Mutating a nanobody against a bacterial AtuA-related protein

The target was an AtuA-related protein from bacteria, possibly a single domain of it. Its site lay mostly across beta strands, with a leucine-rich patch bordered by polar and basic side chains.

Target sequence: MPKVMLKDVCHARSGDKGDTVNLGLLCYDPADYDWVKQHVTAEAVLKHFAPLAKGPARRFELPNLSAFNFLIEHALDGGVTKALMIDGHGKGYSACLLEMMIDCDVAPKGLASRGHPGQPTGEAA

The binder was a 125-residue nanobody, which began as: QVQLVETGGGLVQAGGSLRLSCAASGRTFSDKVMAWFRQAPGTEREFVALITWLGLSDYADSVKGRFVISRDNDKNMAYLQMNSLKSEDTAIYYCGASESFDLKLLRRPEGYAYWGQGTQVTVSS

Computed backbone of the complex, before any changes:
């Protein structure tokens, strides 16, 4: 059973307003949109940030961009940001999201096609 | 802190083609979403097309199949190739740039922090 780290499939950006965190998640390869849609649900994202983010979480689908937004409410009541700093990571919300590990039956097609996980560039490694 | 300048507008007969250019200067171009909006007299700015920093594009239904957005990160340029022009395409065309994480706003003017001054496109019958 493949285990895939989200950073190998997607790019992410994040910001906040008040106690709500907003995460933009973009597939490197459009072929992976449906795979991400299946595995990276609002519930999975909220669980990844639990118990520090109380939710609810909402997912907005942007299929033309092979992308999603996630809004996580009640995320910054001293929880998510503080916990990330206390754990010594110093990471932003997008970096935390991209560390999500996904157990899946089939690996994302775009990952296999690239030959190398991560960035969509064509450089020879 | 990005400055945008549109060029390439003009008068063209229906069925004709134009190519608009958007030159960007200032901060880095390659991490921005670039978009074209248009505005006819008495209307609000209307989404036309966008292209993400990953090279994925999205179009308004009214221009799909006729317009093509592209970018050249080495030259800090975005382009809009407009084919099969119709009289209803007559408008001032504006280039916009966004560094937002809120991807669901990218079809709306509110998603863009930087704007050019616009270039007039007039399609005659």
């Amino acid at each position: 059973m493949p285990k895939v780290m989200l950073k190998d499939v997607c790019h992410a950006r994040s910001g906040d307003k008040g106690d709500t965190v907003n995460l933009g998640l973009l597939c490197y390869d459009p072929a992976d949109y449906d795979w991400v849609k299946q595995h990276v649900t609002a519930e999975a994202v909220l669980k990844h940030f639990a118990p520090l983010a109380k939710g609810p979480a909402r997912r907005f689908e942007l299929p033309n961009l092979s992308a999603f937004n996630f809004l996580i409410e009640h995320a910054l009541d001293g929880g998510v940001t503080k916990a990330l700093m206390i754990d010594g990571h110093g990471k932003g919300y997008s970096a935390c999201l991209l560390e999500m590990m996904i157990d899946c039956d089939v690996a994302p097609k775009g990952l296999a096609s690239r030959g190398h996980p991560g960035q969509p560039t064509g450089e020879a490694a | 802190q990005v400055q945008l300048v549109e060029t390439g507008g003009g008068l063209v007969q229906a069925g004709g083609s134009l190519r608009l250019s958007c030159a960007a200067s200032g901060r880095t171009f390659s991490d921005k979403v670039m978009a074209w909006f248009r505005q006819a007299p008495g209307t609000e700015r209307e989404f036309v097309a966008l292209i993400t920093w990953l090279g994925l594009s999205d179009y308004a239904d009214s221009v799909k199949g006729r317009f093509v957005i592209s970018r050249d990160n080495d030259k800090n340029m975005a382009y809009l190739q407009m084919n099969s022009l119709k009289s209803e395409d007559t408008a001032i065309y504006y280039c916009g740039a966004s560094e937002s994480f809120d991807l669901k706003l990218l079809r709306r003017p509110e998603g863009y922090a930087y704007w050019g001054q616009g270039t007039q496109v007039t399609v005659s019958s």

Residues are numbered sequentially along each chain, not by an antibody scheme. Every structure and effect described here was computed, not measured.

In the starting model, the binder's CDR2 loop lay against target His11, Arg13, Leu26, Tyr28, Pro30 and Asn64. CDR3 reached from target Arg13 across Asn22 and Asn69 to Phe60 and Leu62, while CDR1 added a backbone hydrogen bond with Arg13. Each design was made from the best one so far, called the template.

The first design combined L54S and S100Y. Binder Leu54 in CDR2 had rested on target Tyr28, and Ser100 in CDR3 had grazed target Arg13. The prediction for the pair was a large loss of binding. No reliable pose emerged, so a lost hydrophobic contact and crowding by the tyrosine both remained possible causes.

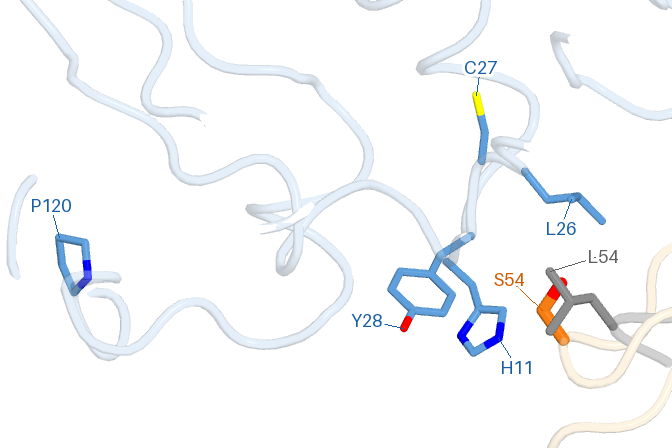
L54S near target Leu26 and Tyr28, with the old side chain gray, the new one orange and target residues blue. Throughout, dashed lines are the polar contacts of just the one model drawn; the discussion ignores those that don't recur across predictions.

Next came D58N with F101L. Binder Asp58 had hydrogen-bonded to target Asn64, while Phe101 had lain against target Arg13, Ser14, Gly15 and Asn22. The computed change in binding was a steep decrease. The binder could not be placed with confidence, and the effect of removing a charge could not be separated from that of removing a ring.

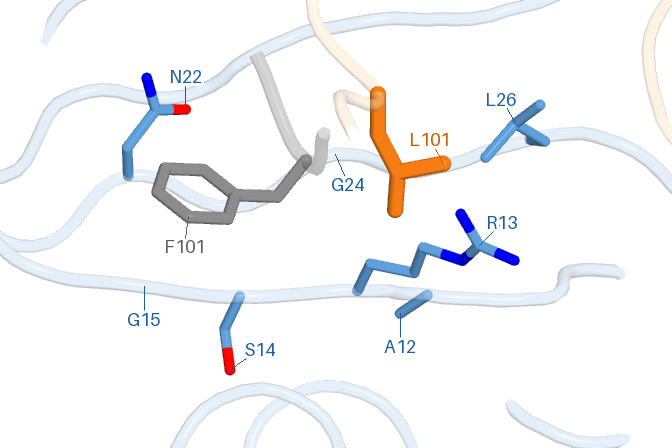
F101L, overlaid on the template's pose, beside target Arg13, Ser14, Gly15 and Asn22.

F101K alone put a lysine where that ring had met the target strand from Arg13 to Gly15. This mutation greatly decreased the predicted affinity. There was no trustworthy pose to inspect, but a positive charge was plausibly unwelcome so near target Arg13.

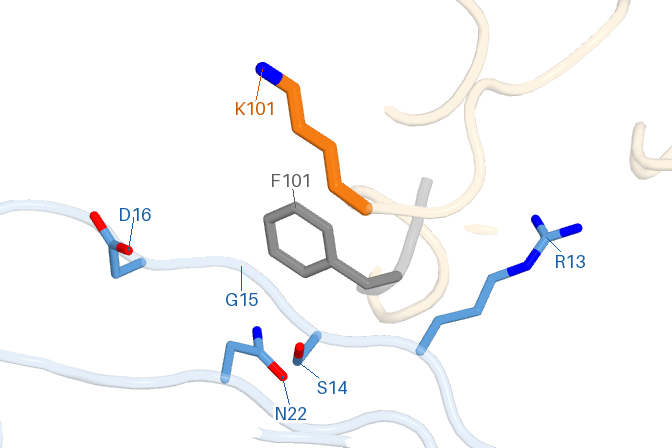
F101K, overlaid on the template's pose, with target Arg13 through Asp16 and Asn22.

D102E lengthened the CDR3 acid that had hydrogen-bonded to target Asn22. It appeared to compromise modelled binding, and the starting sequence remained the template. The pose was uncertain, but since the charge was unchanged, the extra reach may have suited this version of the interface poorly.

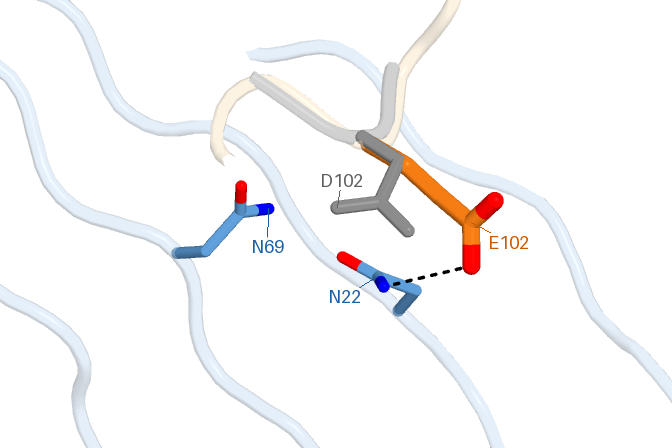
D102E beside target Asn22 and Asn69.

S100A removed the hydroxyl from the binder serine that grazed target Arg13. The prediction was a gain in binding, and this design became the template. Ala100 still only brushed Arg13. Binder Lys104 now leaned on target Asn69, while Phe101 drew away from target Arg13, Gly15 and Asn22. These contacts did not readily explain the gain, though they suggested that CDR3 had settled differently.

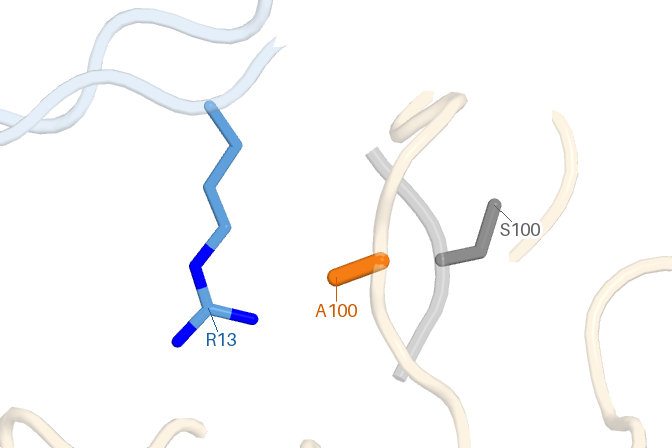
S100A next to target Arg13.

T52R put an arginine in CDR2 where threonine had lightly touched target Leu65. Computed binding fell sharply, and no dependable pose was found. A long, charged side chain probably fitted badly beside the target's hydrophobic Leu26 and Leu65.

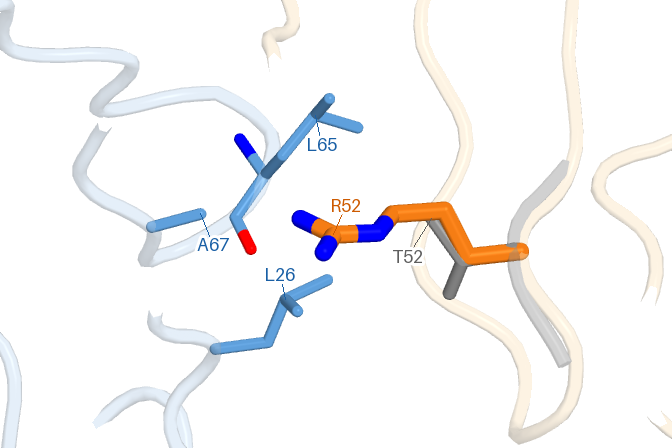
T52R, overlaid on the template's pose, near target Leu26, Leu65 and Ala67.

D58T and D102G removed two binder acids, Asp58 with its hydrogen bond to target Asn64 and Asp102, which sat against target Asn22. Together they greatly lowered the predicted affinity and left the binder's placement unresolved. Either lost contact could have mattered, and glycine may also have loosened CDR3.

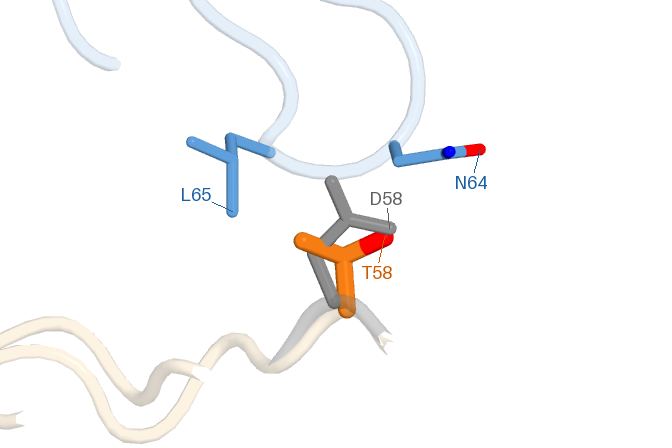
D58T, overlaid on the template's pose, beside target Asn64 and Leu65.

Another design paired L54G with K104P. Binder Leu54 had contacted target Tyr28, and Lys104 had lain along target Phe60 and Asn69. The pair appeared to damage modelled binding severely, with no convincing pose. Glycine removed a hydrophobic side chain, and proline could have distorted CDR3 where its backbone met target Asn69, but neither was tested alone.

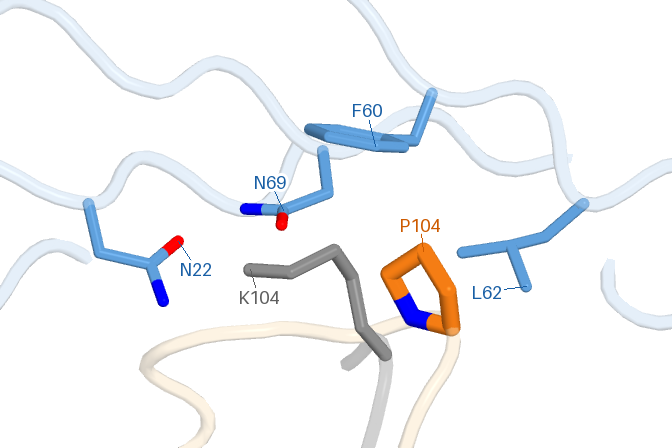
K104P among target Asn22, Phe60, Leu62 and Asn69.

D58S changed only the binder aspartate that bonded to target Asn64. The prediction was a large loss of binding. Although the pose was too uncertain to read, this single mutation showed that the position mattered in its own right. Serine presumably lacked the reach or charge to engage Asn64 as the carboxylate had, which also fitted the asparagine and threonine designs.

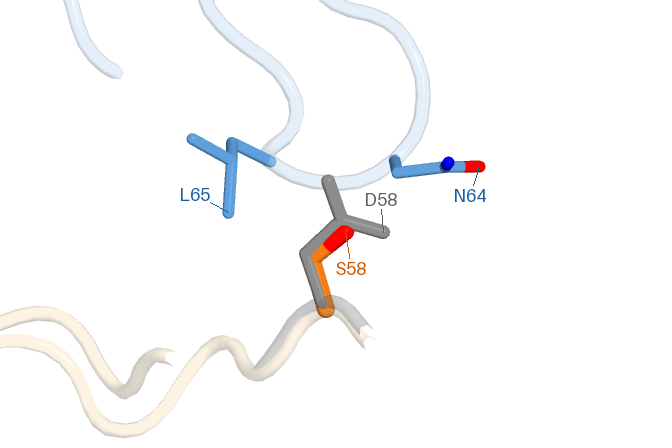
D58S, overlaid on the template's pose, with target Asn64 and Leu65.

D102K and L103M altered neighbors in CDR3. Binder Asp102 had touched target Asn22, while Leu103 had nestled among target Gly24, Leu26, Leu62 and Asn69, with a backbone hydrogen bond to the last. Computed binding dropped steeply, and no credible complex resulted. The cause may have been a reversed charge near the site's basic edge, a poorer fit for unbranched methionine, or both.

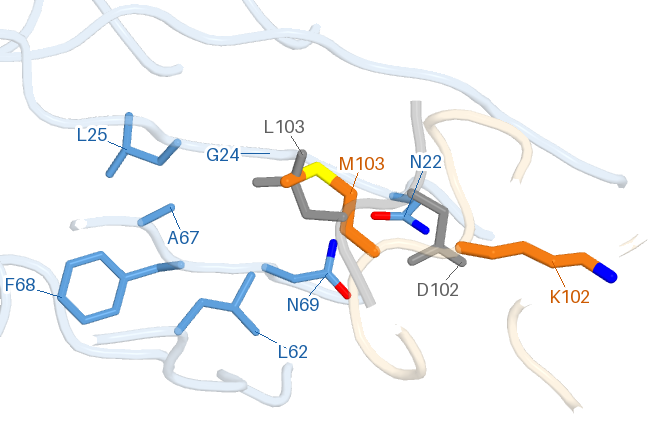
D102K and L103M with target Asn22, Gly24, Leu62 and Asn69.

A100F came with R108Q. Binder Ala100 had just reached target Arg13, and binder Arg108 had made no steady contact with the target. These mutations greatly reduced the predicted affinity and gave no reliable pose. As with tyrosine earlier, a ring may have been too bulky at position 100, though Arg108 could also have been supporting the loop.

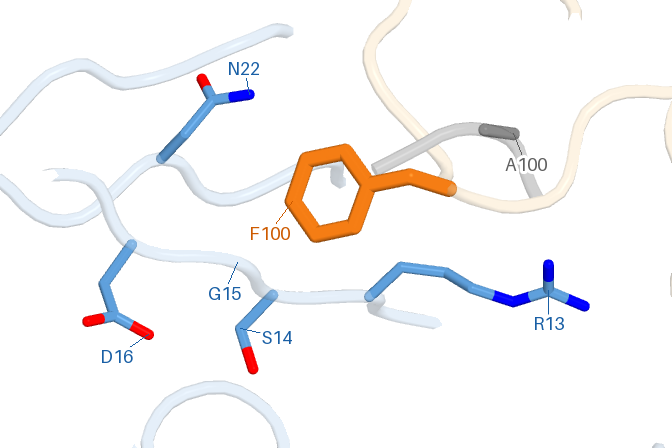
A100F, overlaid on the template's pose, near target Arg13 through Asp16 and Asn22.

L56M was then combined with D102E. Binder Leu56 had rested on target Pro30 and Leu65, and Asp102 on target Asn22. The pair appeared to boost modelled binding, and both joined Ala100 in the template. The new side chains kept the same partners, and binder Lys104 gained a backbone hydrogen bond to target Asn69. Flexible methionine may have fitted its hydrophobic surface better. D102E alone had been unfavorable, but that was before S100A, so the credit could not be assigned.

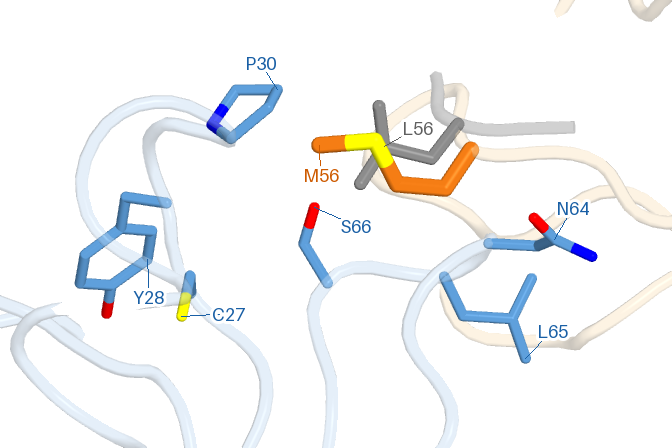
L56M beside target Tyr28, Pro30, Leu65 and Ser66.

L54R and L103M replaced two binder leucines, Leu54, now against target Leu26 and Tyr28, and Leu103, still among target Gly24, Leu26, Leu62 and Asn69. The prediction was a heavy loss of binding, with the pose in doubt. Arginine probably suited the hydrophobic surface poorly. L103M had now appeared in two unfavorable designs, but each time alongside a new positive charge.

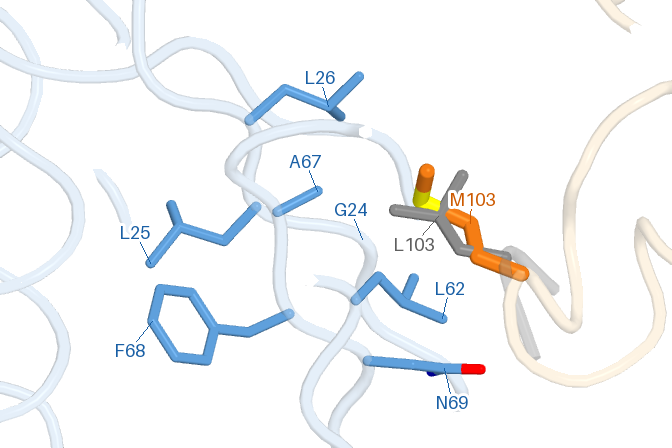
L103M among target Gly24, Leu26, Leu62 and Asn69.

K104M replaced the binder lysine that had stretched over target Phe60, Asn69 and Leu71 and made a backbone hydrogen bond to Asn69. Computed binding increased, and the mutation was carried forward. Met104 contacted target Phe60, Leu62 and Asn69, although the backbone bond was no longer seen and binder Leu103 stopped packing against Asn69. An uncharged chain of similar length likely suited this largely nonpolar patch better.

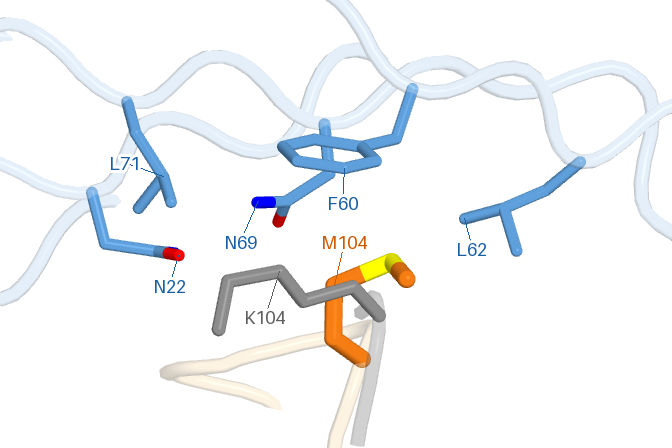
K104M with target Phe60, Leu62, Asn69 and Leu71.

L54A trimmed the binder leucine covering target Leu26 and Tyr28. It greatly decreased the predicted affinity. Ala54 merely brushed target Cys27, Tyr28 and Gly122. Binder Asp58 lost its packing against target Asn64, and Phe101 lost a backbone hydrogen bond to target Asn22. Binder Thr52 moved onto target Leu26 and Asp31 formed a salt bridge with target Arg13, but binder Lys32 also brought a like charge near that arginine. The leucine's bulk seemed to have helped seat the whole interface.

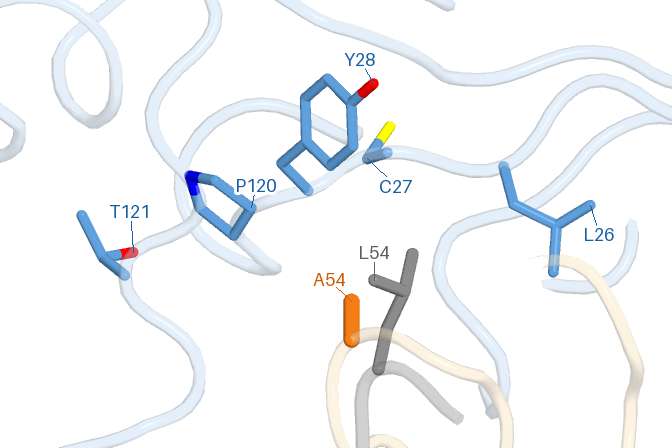
L54A beside target Leu26, Cys27 and Tyr28.

F101E was paired with E102D, which restored the original aspartate. By now binder Phe101 offered only a backbone hydrogen bond to target Asn22, while Glu102 touched Asn22 and formed a salt bridge with target Lys17. The pair appeared to improve modelled binding and entered the template. Glu101 kept the backbone bond and lay against target Ser14, Asp102 touched Asn22 without the salt bridge, and binder Leu103 regained its packing on target Asn69. An added acid may have complemented target Arg13 and Lys17, consistent with the F101K result, although neither mutation was isolated here.

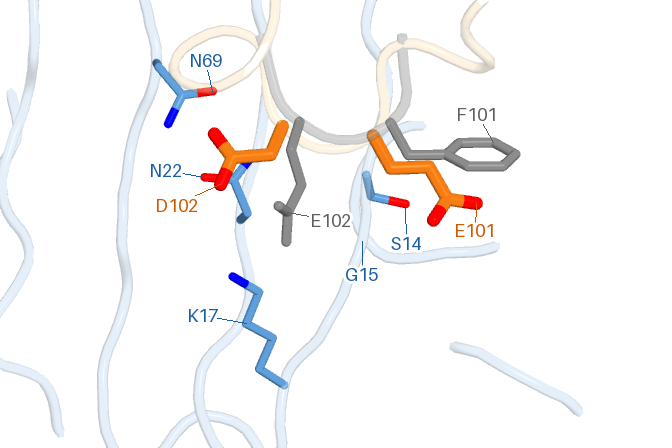
F101E and E102D near target Ser14, Gly15, Lys17 and Asn22.

T52S and E99K followed. Binder Thr52 had skimmed target Leu26 and Leu65, and Glu99 had made a backbone hydrogen bond to target Arg13. The prediction was a loss of binding. Ser52 made no steady contact, while Lys99 preserved the backbone bond. The missing methyl group or the positive charge beside Arg13 could each have been responsible.

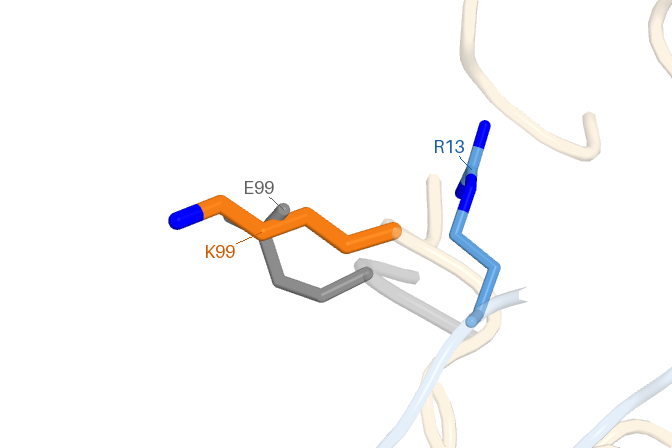
E99K next to target Arg13.

L54Y and E101Y introduced two tyrosines. Binder Leu54 had covered target Leu26 and Tyr28, and Glu101 had touched target Ser14 and made a backbone bond to Asn22. Computed binding decreased, so the template stood. Tyr54 left Tyr28, contacting target His11 and Leu26 and hydrogen-bonding to the backbone of Leu65, while Tyr101 kept the glutamate's contacts. Binder Trp53 gained a hydrogen bond to target His11, and Leu103 lost its packing on target Asn69. The new bonds perhaps failed to repay the lost packing or negative charge.

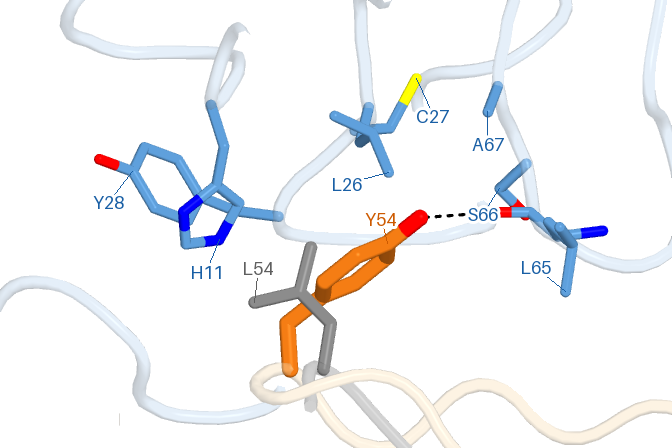
L54Y among target His11, Leu26, Tyr28 and Leu65.

The best design overall carried L56M, S100A, F101E and K104M, with position 102 back at aspartate. It was predicted to bind far better than the starting nanobody, and its interface was modelled with confidence.

Its sequence was: QVQLVETGGGLVQAGGSLRLSCAASGRTFSDKVMAWFRQAPGTEREFVALITWLGMSDYADSVKGRFVISRDNDKNMAYLQMNSLKSEDTAIYYCGASEAEDLMLLRRPEGYAYWGQGTQVTVSS

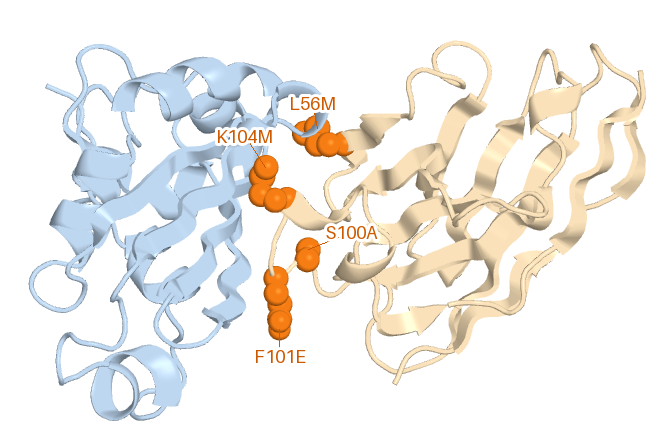
The whole final complex, with the target pale blue, the binder pale orange and side chains that differ from the start as orange spheres.

Taken together, the predictions favored a binder that covered the target's hydrophobic surface with well-fitted nonpolar side chains. In CDR2, that meant Trp53 against target His11, Arg13 and Leu26, Leu54 on target Leu26 and Tyr28, and Met56 on target Pro30, Leu65 and Ser66, with binder Leu50 also meeting Leu65. In CDR3, it meant Leu103 over target Gly24, Leu26 and Leu62, and Met104 on target Phe60 and Leu62. Of these, only Leu54 and Met104 were supported by single mutations, and Leu50 and Trp53 were never varied.

Around that core, the predictions favored binder Asp58 for target Asn64, a small alanine at binder position 100, and acids at 101 and 102 near the site's basic edge, along with backbone hydrogen bonds to target Arg13, Asn22 and Asn69. They argued most directly against shrinking binder Leu54, giving up Asp58, or placing arginine at 52 or lysine at 101. Designs with rings at binder position 100, proline at 104 or positive charges at 54, 99 or 102 also fared poorly, though each carried a second mutation that may have shared the blame.